Mutating a minibinder against a periplasmic heavy metal sensor

The target is a periplasmic heavy metal sensor from Pseudomonadota, possibly a single domain of it: MKPWIKKTLMGIFGASIAVGGLTACSSSNHHHRGPMSAEKMAEVRGKVVERVSSKLDLNEAQKAKLNVLADKMEAQRTAFVGKTADPRAEMQAIVAGEKFDRARAQTLLDEKTRAVQTSSPEVINALADFYDSLNPEQQHKVRELMQRRKGWMARG

The starting binder is: GSDPFDTFFLYYSFYYALVVDDDDDDDEVFASIDRRMGPAARLREAFRRAANNGNDDEAILLALQYMSLLAQAF

Here is the predicted structure of the unmutated complex.
Amino acid sequence: MKPWIKKTLMGIFGASIAVGGLTACSSSNHHHRGPMSAEKMAEVRGKVVERVSSKLDLNEAQKAKLNVLADKMEAQRTAFVGKTADPRAEMQAIVAGEKFDRARAQTLLDEKTRAVQTSSPEVINALADFYDSLNPEQQHKVRELMQRRKGWMARG
Amino acid sequence: GSDPFDTFFLYYSFYYALVVDDDDDDDEVFASIDRRMGPAARLREAFRRAANNGNDDEAILLALQYMSLLAQAF
């Protein structure tokens, strides 16, 4: 097995095998962490909107624009998940044989890329509409929060 | 950017920056978001390395992993 396949499999299966593979029967961990239910998604969205509203002291009109952004991001997630909504199984199939299945990998990447590209204008427009609705002090707070999150990519 | 991989990262990073608080770790909703976004950032970096090294098969798989993880963060 090529070293990069082993490393990538550890990334894909690491959370499943290392955390949940042997212990999945004895704990309610990652195999119960599949796609969120509609009820759970609504709970998450409600908490996110309230957290942002509080941090930026949003008025009702600004909060309405934040809700539109949340709508567009949910729509993008739905489009990305698509009809083949088990992404782990789809990725596992690419590396199931002795050779990397390049045709399957390229087809899947094209499908997911197209879903993102098709929905991205609506997300970007909703984000811009929300940001543009903020006053200068709120916009400054957004910039400040983004600076604090520079290390976001380094968090594990 | 023209790269949907980078575009996807941009607005999820923006949303994450507004949502996650450094001092708020007792709410499972926000803790779960925080736990997913770190690994997503590492996958983006690994993808960049694989693509730069010409490891196209690895780069495709990492891109798929990354986008899937980000889509589930929120």
């Amino acid at each position: 097995m090529k070293p990069w396949i082993k490393k990538t499999l550890m990334g894909i299966f690491g959370a499943s095998i290392a955390v949940g593979g042997l212990t999945a029967c004895s704990s309610s961990n990652h195999h119960h962490r599949g796609p969120m239910s509609a009820e759970k998604m609504a709970e998450v969205r409600g908490k996110v909107v309230e957290r942002v509203s509080s941090k930026l002291d949003l008025n009702e009109a600004q909060k309405a624009k934040l809700n539109v952004l949340a709508d567009k991001m949910e729509a993008q997630r739905t489009a990305f998940v698509g009809k083949t909504a088990d992404p782990r199984a789809e990725m596992q199939a690419i590396v199931a044989g002795e050779k990397f299945d390049r045709a399957r990998a390229q087809t899947l990447l094209d499908e997911k890329t197209r879903a993102v590209q098709t929905s991205s204008p609506e997300v970007i427009n909703a984000l811009a509409d929300f940001y543009d609705s903020l006053n200068p002090e709120q916009q400054h707070k957004v910039r400040e929060l983004m600076q604090r999150r520079k290390g976001w990519m380094a968090r594990g | 950017g023209s790269d949907p991989f980078d575009t996807f990262f941009l607005y999820y990073s923006f949303y994450y920056a507004l949502v996650v608080d450094d001092d708020d770790d007792d709410d499972e909703v926000f803790a779960s978001i925080d736990r997913r976004m770190g690994p997503a950032a590492r996958l983006r970096e690994a993808f960049r390395r694989a693509a730069n090294n010409g490891n196209d098969d690895e780069a495709i798989l990492l891109a798929l992993q990354y986008m899937s993880l980000l889509a589930q963060a929120f």

All structures and binding effects described here are model predictions, not experimental findings.

Problem: Ile60, on the binder's third helix, rests against target Ala105 and Leu109. What does Ile60Thr do?

Solution: The predicted effect is neutral, so the starting design stays. Threonine reaches the same residues, suggesting that this spot tolerates a smaller, more polar side chain.

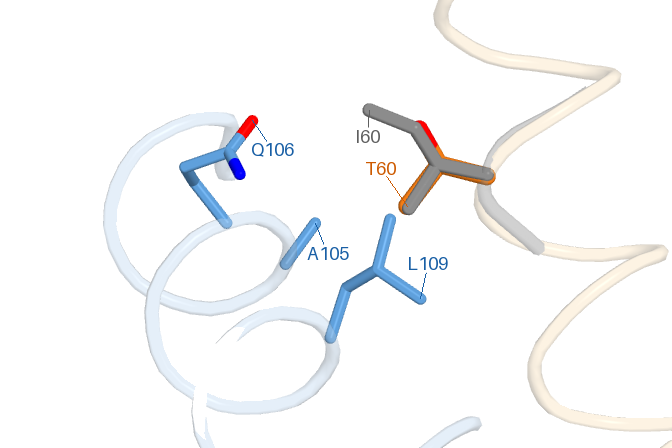
Ile60Thr, with the old side chain gray, the new one orange, and target Ala105, Gln106 and Leu109 blue. The close-ups each come from a single predicted structure, whose polar contacts are dashed; the discussion ignores those that don't recur across predictions.

Problem: First-helix Phe9 touches target Trp152 and Met153, while third-helix Glu58 touches target Trp4. How does a candidate with Phe9Glu and Glu58Ile fare?

Solution: The calculation has no real preference, and neither is kept. Glu9 only grazes Met153, while Ile58 finds target Ile5 and Leu9. Nonpolar packing gained at one site may offset the loss at the other.

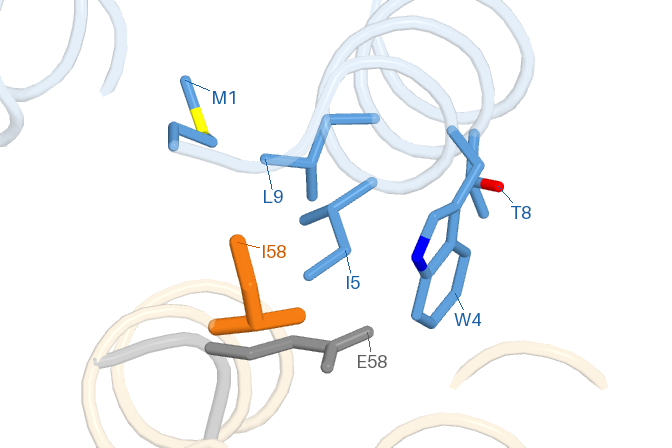
Glu58Ile beside target Trp4, Ile5 and Leu9.

Problem: Phe30, on the binder's second helix, lies against target Lys47, Val48 and Arg51. What happens when Phe30Tyr adds a hydroxyl?

Solution: It is disfavored by the calculation and dropped. No reliable binding arrangement emerges, so contacts cannot explain why.

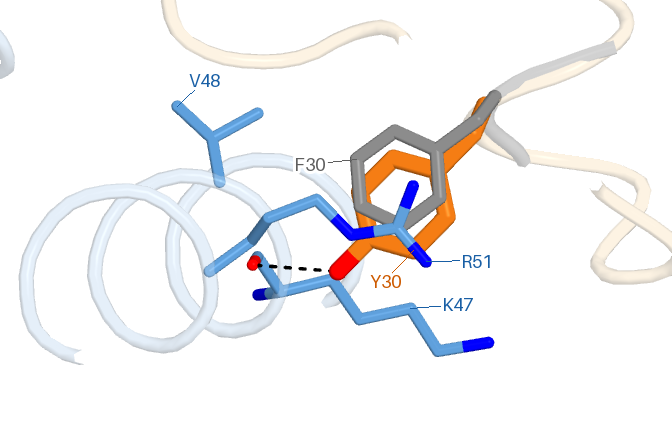
Phe30Tyr with target Lys47, Val48 and Arg51.

Problem: First-helix Leu18 contacts target Val52 and Val142, and its backbone hydrogen-bonds to Lys55. Second-helix Arg42 skims target Arg155. What about Leu18Phe with Arg42Gln?

Solution: The predicted effect is negative, and both are discarded. The binder's placement is too uncertain to read contacts or blame either mutation.

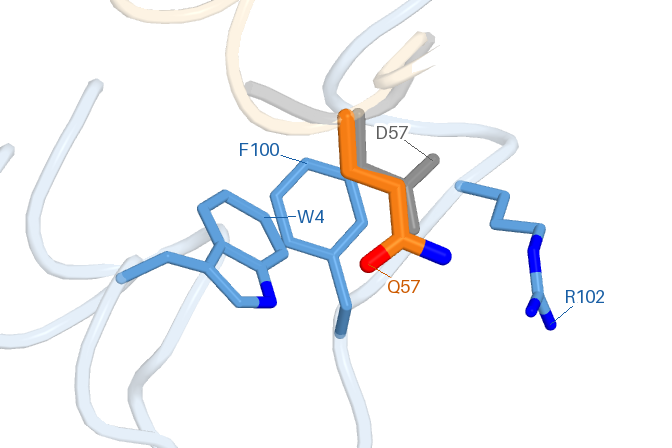
Leu18Phe with target Val52, Lys55 and Val142.

Problem: Third-helix Asp57 touches target Trp4 and Phe100 and forms a salt bridge with Arg102. How does Asp57Gln compare?

Solution: The modelled interface holds level, and aspartate stays. Neutral glutamine loses Arg102 but keeps both aromatic neighbors, so the salt bridge appears dispensable.

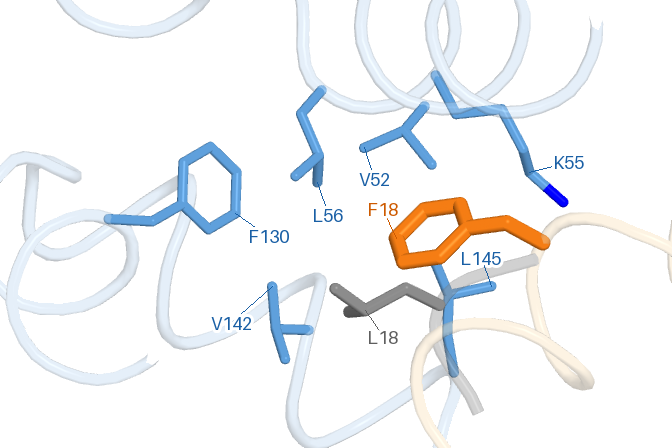
Asp57Gln near target Trp4, Phe100 and Arg102.

Problem: On the third helix, Ile60 meets target Ala105 and Leu109, while Leu70 has no stable target partner. What comes of Ile60Leu plus Leu70Val?

Solution: The prediction hardly moves, and neither is adopted. Leu60 keeps the same partners and Val70 gains none, again suggesting some latitude at position 60.

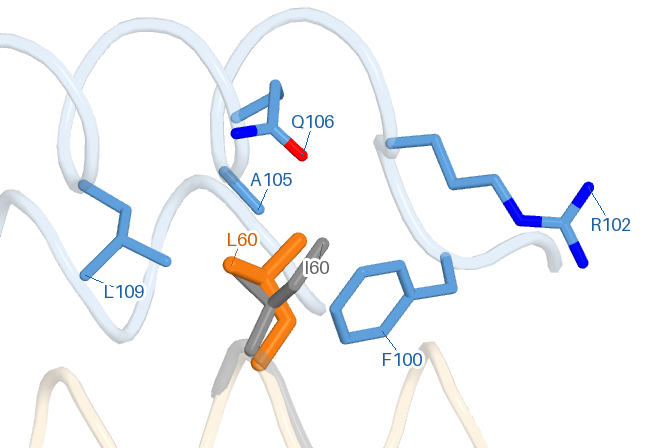
Ile60Leu beside target Ala105 and Leu109.

Problem: Second-helix Gly38 only brushes target Trp152. What does Gly38Glu bring?

Solution: The modelled interface improves greatly, making this the best design so far. Glu38 hydrogen-bonds to Trp152 through its backbone, binder Ser13 also meets that tryptophan, and binder Thr7 and Tyr11 reach target Ile124. Replacing flexible glycine may steady the helix, which could matter more than the added charge.

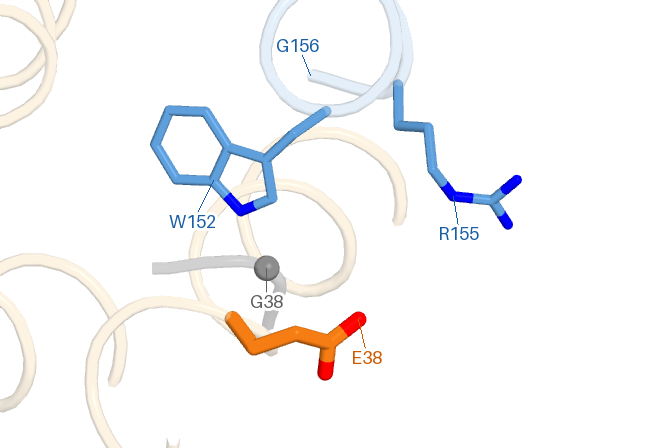
Gly38Glu with target Trp152, Arg155 and Gly156.

Problem: On the second helix, Ala41 touches target Trp152 and Arg155, while Leu43 makes no lasting target contact. How do Ala41Arg and Leu43Tyr do?

Solution: The calculation disfavors the pair, so it is left behind. Arg41 retains only Trp152, Tyr43 reaches target Ile12, and the binder's third helix loses packing against target Ile94 and Lys112. The added bulk may unsettle that helix, though neither mutation is isolated.

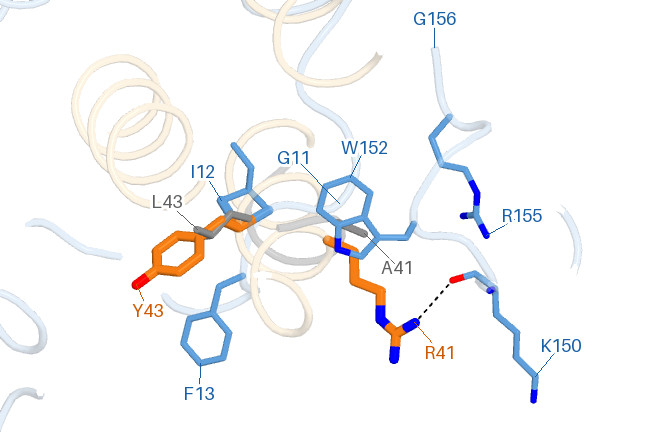
Ala41Arg and Leu43Tyr with target Ile12, Trp152 and Arg155.

Problem: Third-helix Gln65 sits against target Met91. What is the effect of Gln65Tyr?

Solution: The calculation gives a near tie, and glutamine stays. Tyrosine keeps Met91 and adds target Ile12, but more contact brings no clear predicted benefit.

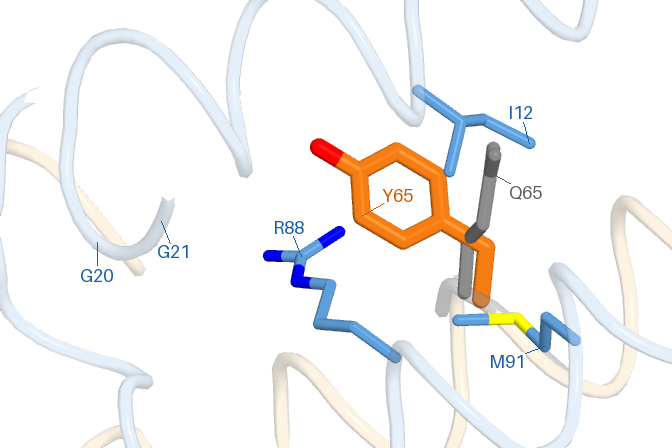
Gln65Tyr near target Ile12 and Met91.

Problem: First-helix Tyr15 nestles among target Val48, Leu69 and Met73, and third-helix Ala71 touches target Phe80. What follows from Tyr15Val with Ala71Leu?

Solution: The modelled interface deteriorates, and both are dropped. Leu71 adds target Gln76 and Arg77, but Val15 reaches only Met73. Removing the large ring from a hydrophobic patch probably costs more than leucine recovers.

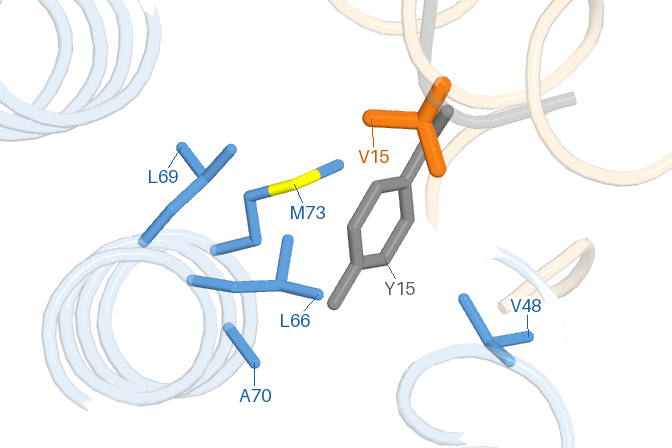
Tyr15Val with target Val48, Leu69 and Met73.

Problem: First-helix Val19 contacts target Val48 and, through a backbone hydrogen bond, Arg51. Third-helix Leu61 lies on target Ile94 and Phe100. How does Val19Leu with Leu61Pro fare?

Solution: The predicted effect is strongly negative, so neither survives. Leu19 adds target Val52 and Lys55, but Pro61 loses Ile94 and the binder shifts. Proline lacks the backbone hydrogen a helix needs, making it the likelier, though unproven, cause.

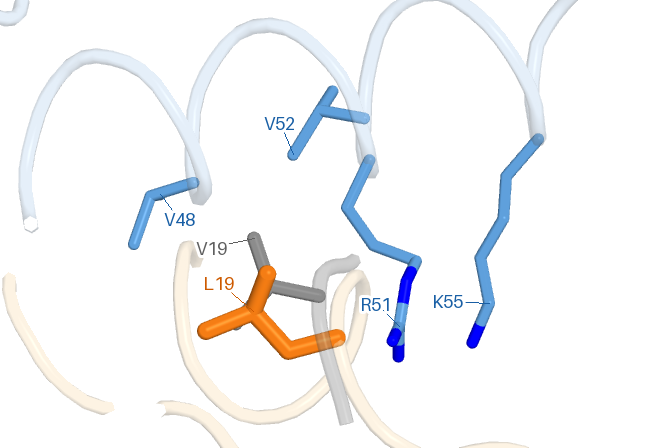
Val19Leu beside target Val48, Arg51, Val52 and Lys55.

Problem: Second-helix Arg36 has no consistent target partner. What happens when Arg36Glu reverses its charge?

Solution: This candidate is heavily disfavored by the calculation and set aside. Glu36 also lacks a partner, but binder Glu38 loses its bond to target Trp152, and binder Arg44 leaves target Gly156. The effect seems indirect, perhaps from altered charge balance along the helix.

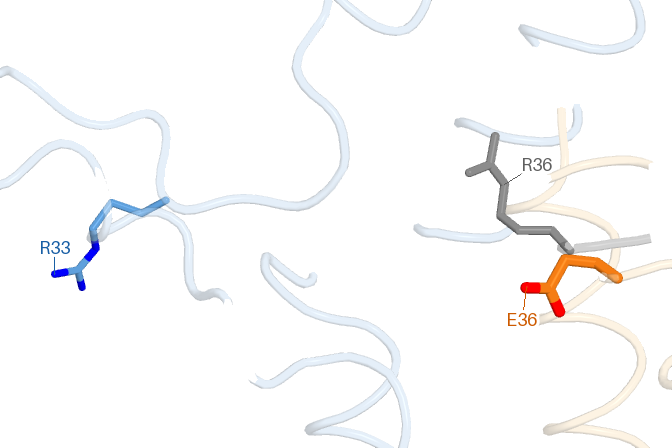
Arg36Glu with target Arg33.

Problem: First-helix Tyr11 hydrogen-bonds to target Gln76 and Ser120 and touches Val123 and Ile124. Binder Ala41 meets target Trp152 and Arg155. What do Tyr11Ile and Ala41Arg do together?

Solution: The predicted effect is positive, and both join Gly38Glu in the best design so far. Ile11 gives up the hydrogen bonds and settles against target Met73 and Val123, which may suit its nonpolar side chain. Arg41 adds target Gly156, despite lying near the equally positive Arg155. Ala41Arg also appeared in a disfavored pair, so context may matter, and neither mutation earns sole credit.

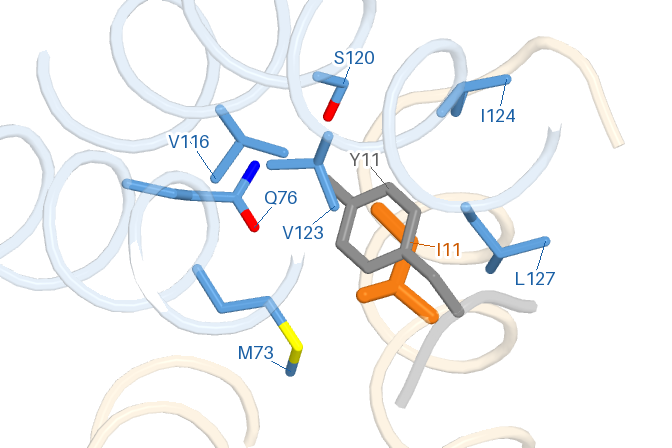
Tyr11Ile among target Met73, Gln76, Ser120 and Val123.

Problem: Binder Glu58 leans on target Trp4. How does Glu58Arg compare?

Solution: The modelled interface deteriorates, so glutamate stays. Arginine makes no stable target contact, and losing Trp4 with nothing in return is a plausible reason. Isoleucine here had found other partners.

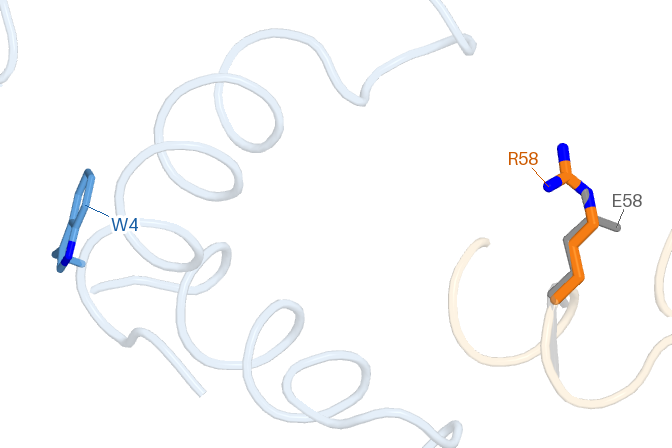
Glu58Arg near target Trp4.

Problem: On the second helix, Ile33 grazes target Val44 and Val48, and Glu45 grazes target Arg155 and Gly156. What comes of Ile33Thr with Glu45Asp?

Solution: The calculation strongly disfavors this candidate, and it is discarded. Neither shorter side chain holds a target contact, and binder Leu18, Glu38 and Arg41 each lose an interaction. Residues at the fringe may help position those that engage more closely.

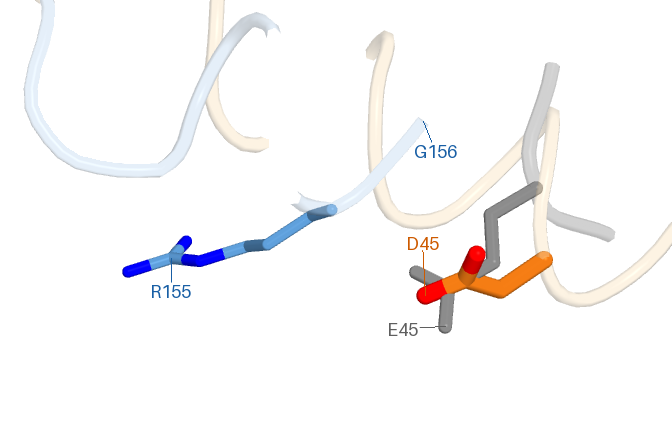
Glu45Asp with target Arg155 and Gly156.

Problem: Neither second-helix Pro39 nor Asn55, in a binder loop, touches the target consistently. What about Pro39Leu plus Asn55Asp?

Solution: The pair is favored by the calculation and enters the best design so far. Leu39 reaches target Ala15, while Asp55 remains unengaged. Leucine may offer both nonpolar packing and a more regular helix, but the mutations' contributions cannot be separated.

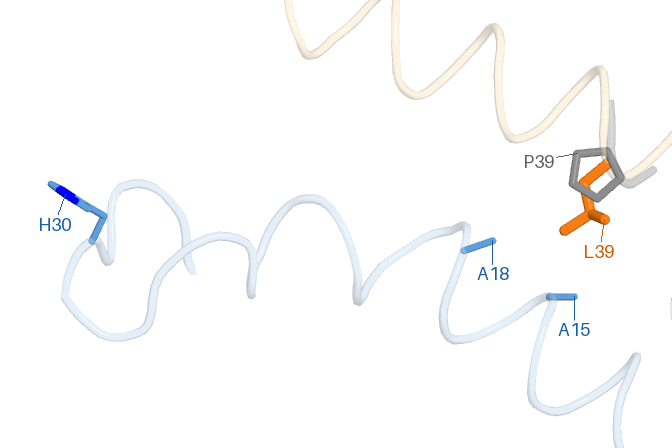
Pro39Leu near target Ala15, Ala18 and His30.

Problem: Second-helix Glu28 lacks a regular target partner, while binder Leu61 now contacts target Thr8, Ile94 and Phe100. How do Glu28Asp and Leu61Arg fare?

Solution: The modelled interface deteriorates sharply, and neither is kept. Asp28 gains no contact, Arg61 touches only target Met91, and binder Asp57 and Glu58 lose target Trp4. A charge in this largely hydrophobic patch is the probable cause.

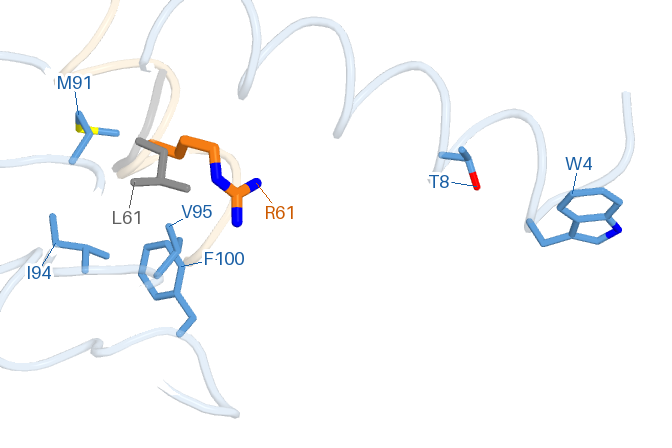
Leu61Arg among target Thr8, Met91, Ile94 and Phe100.

Problem: Binder Phe30 still meets target Lys47, Val48 and Arg51, and binder Ile60 meets target Ala105 and Leu109. What does Phe30Tyr with Ile60Phe do?

Solution: A large negative effect is predicted, and both are dropped. Tyr30 hydrogen-bonds to the backbone of Lys47 but loses Val48, while Phe60 trades Ala105 for target Phe100. Binder Phe9 and Tyr16 stop packing against target Trp152. Phe30Tyr was disfavored alone and probably contributes, while the share of Ile60Phe is unknown.

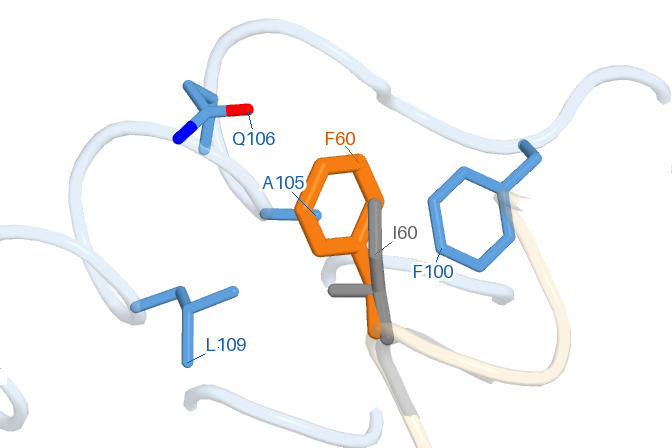
Ile60Phe with target Phe100, Ala105 and Leu109.

The best design overall, strongly favored by the calculation over the start, carries Tyr11Ile, Gly38Glu, Pro39Leu, Ala41Arg and Asn55Asp: GSDPFDTFFLIYSFYYALVVDDDDDDDEVFASIDRRMELARRLREAFRRAANNGDDDEAILLALQYMSLLAQAF

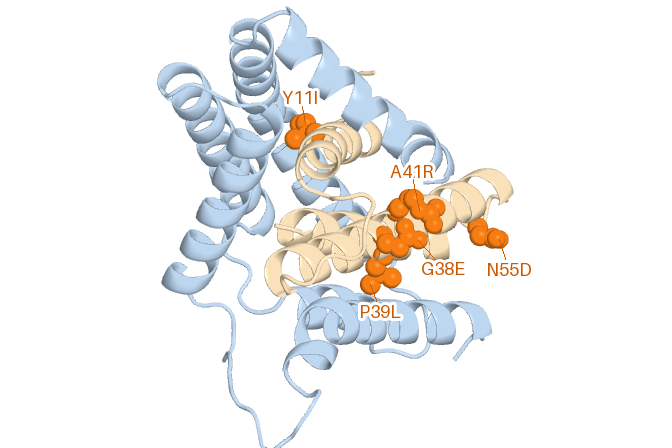
The final complex, with the target pale blue, the binder pale orange and the mutated side chains as orange spheres.

Against this target, the predictions favor broad hydrophobic packing edged with charge. In the confidently modelled final interface, the binder's first helix sets aromatic Phe8, Phe14 and Tyr15 against target Phe80, Leu127 and Met73 respectively, supported by aliphatic Ile11 and Leu18. On the third helix, Leu61 and Leu64 cover the patch around target Met91, Phe100 and Leu109. Aspartates in a binder loop pair with target Lys47, Arg51, Lys55, Arg148 and Arg149, though no candidate tests them.

On the binder's second helix, the calculation prefers phenylalanine to tyrosine at 30 and, most clearly, glutamate to glycine at 38, beside target Trp152. Ile11 with Arg41, and Leu39 with Asp55, are supported only as pairs. Binder positions 57, 60 and 65 tolerate some variation. The predictions argue against reversing the charge at 36 or 58 and, less certainly because those mutations came in pairs, against shrinking Tyr15, enlarging Leu18, shortening Ile33 and Glu45, or putting proline or arginine at 61.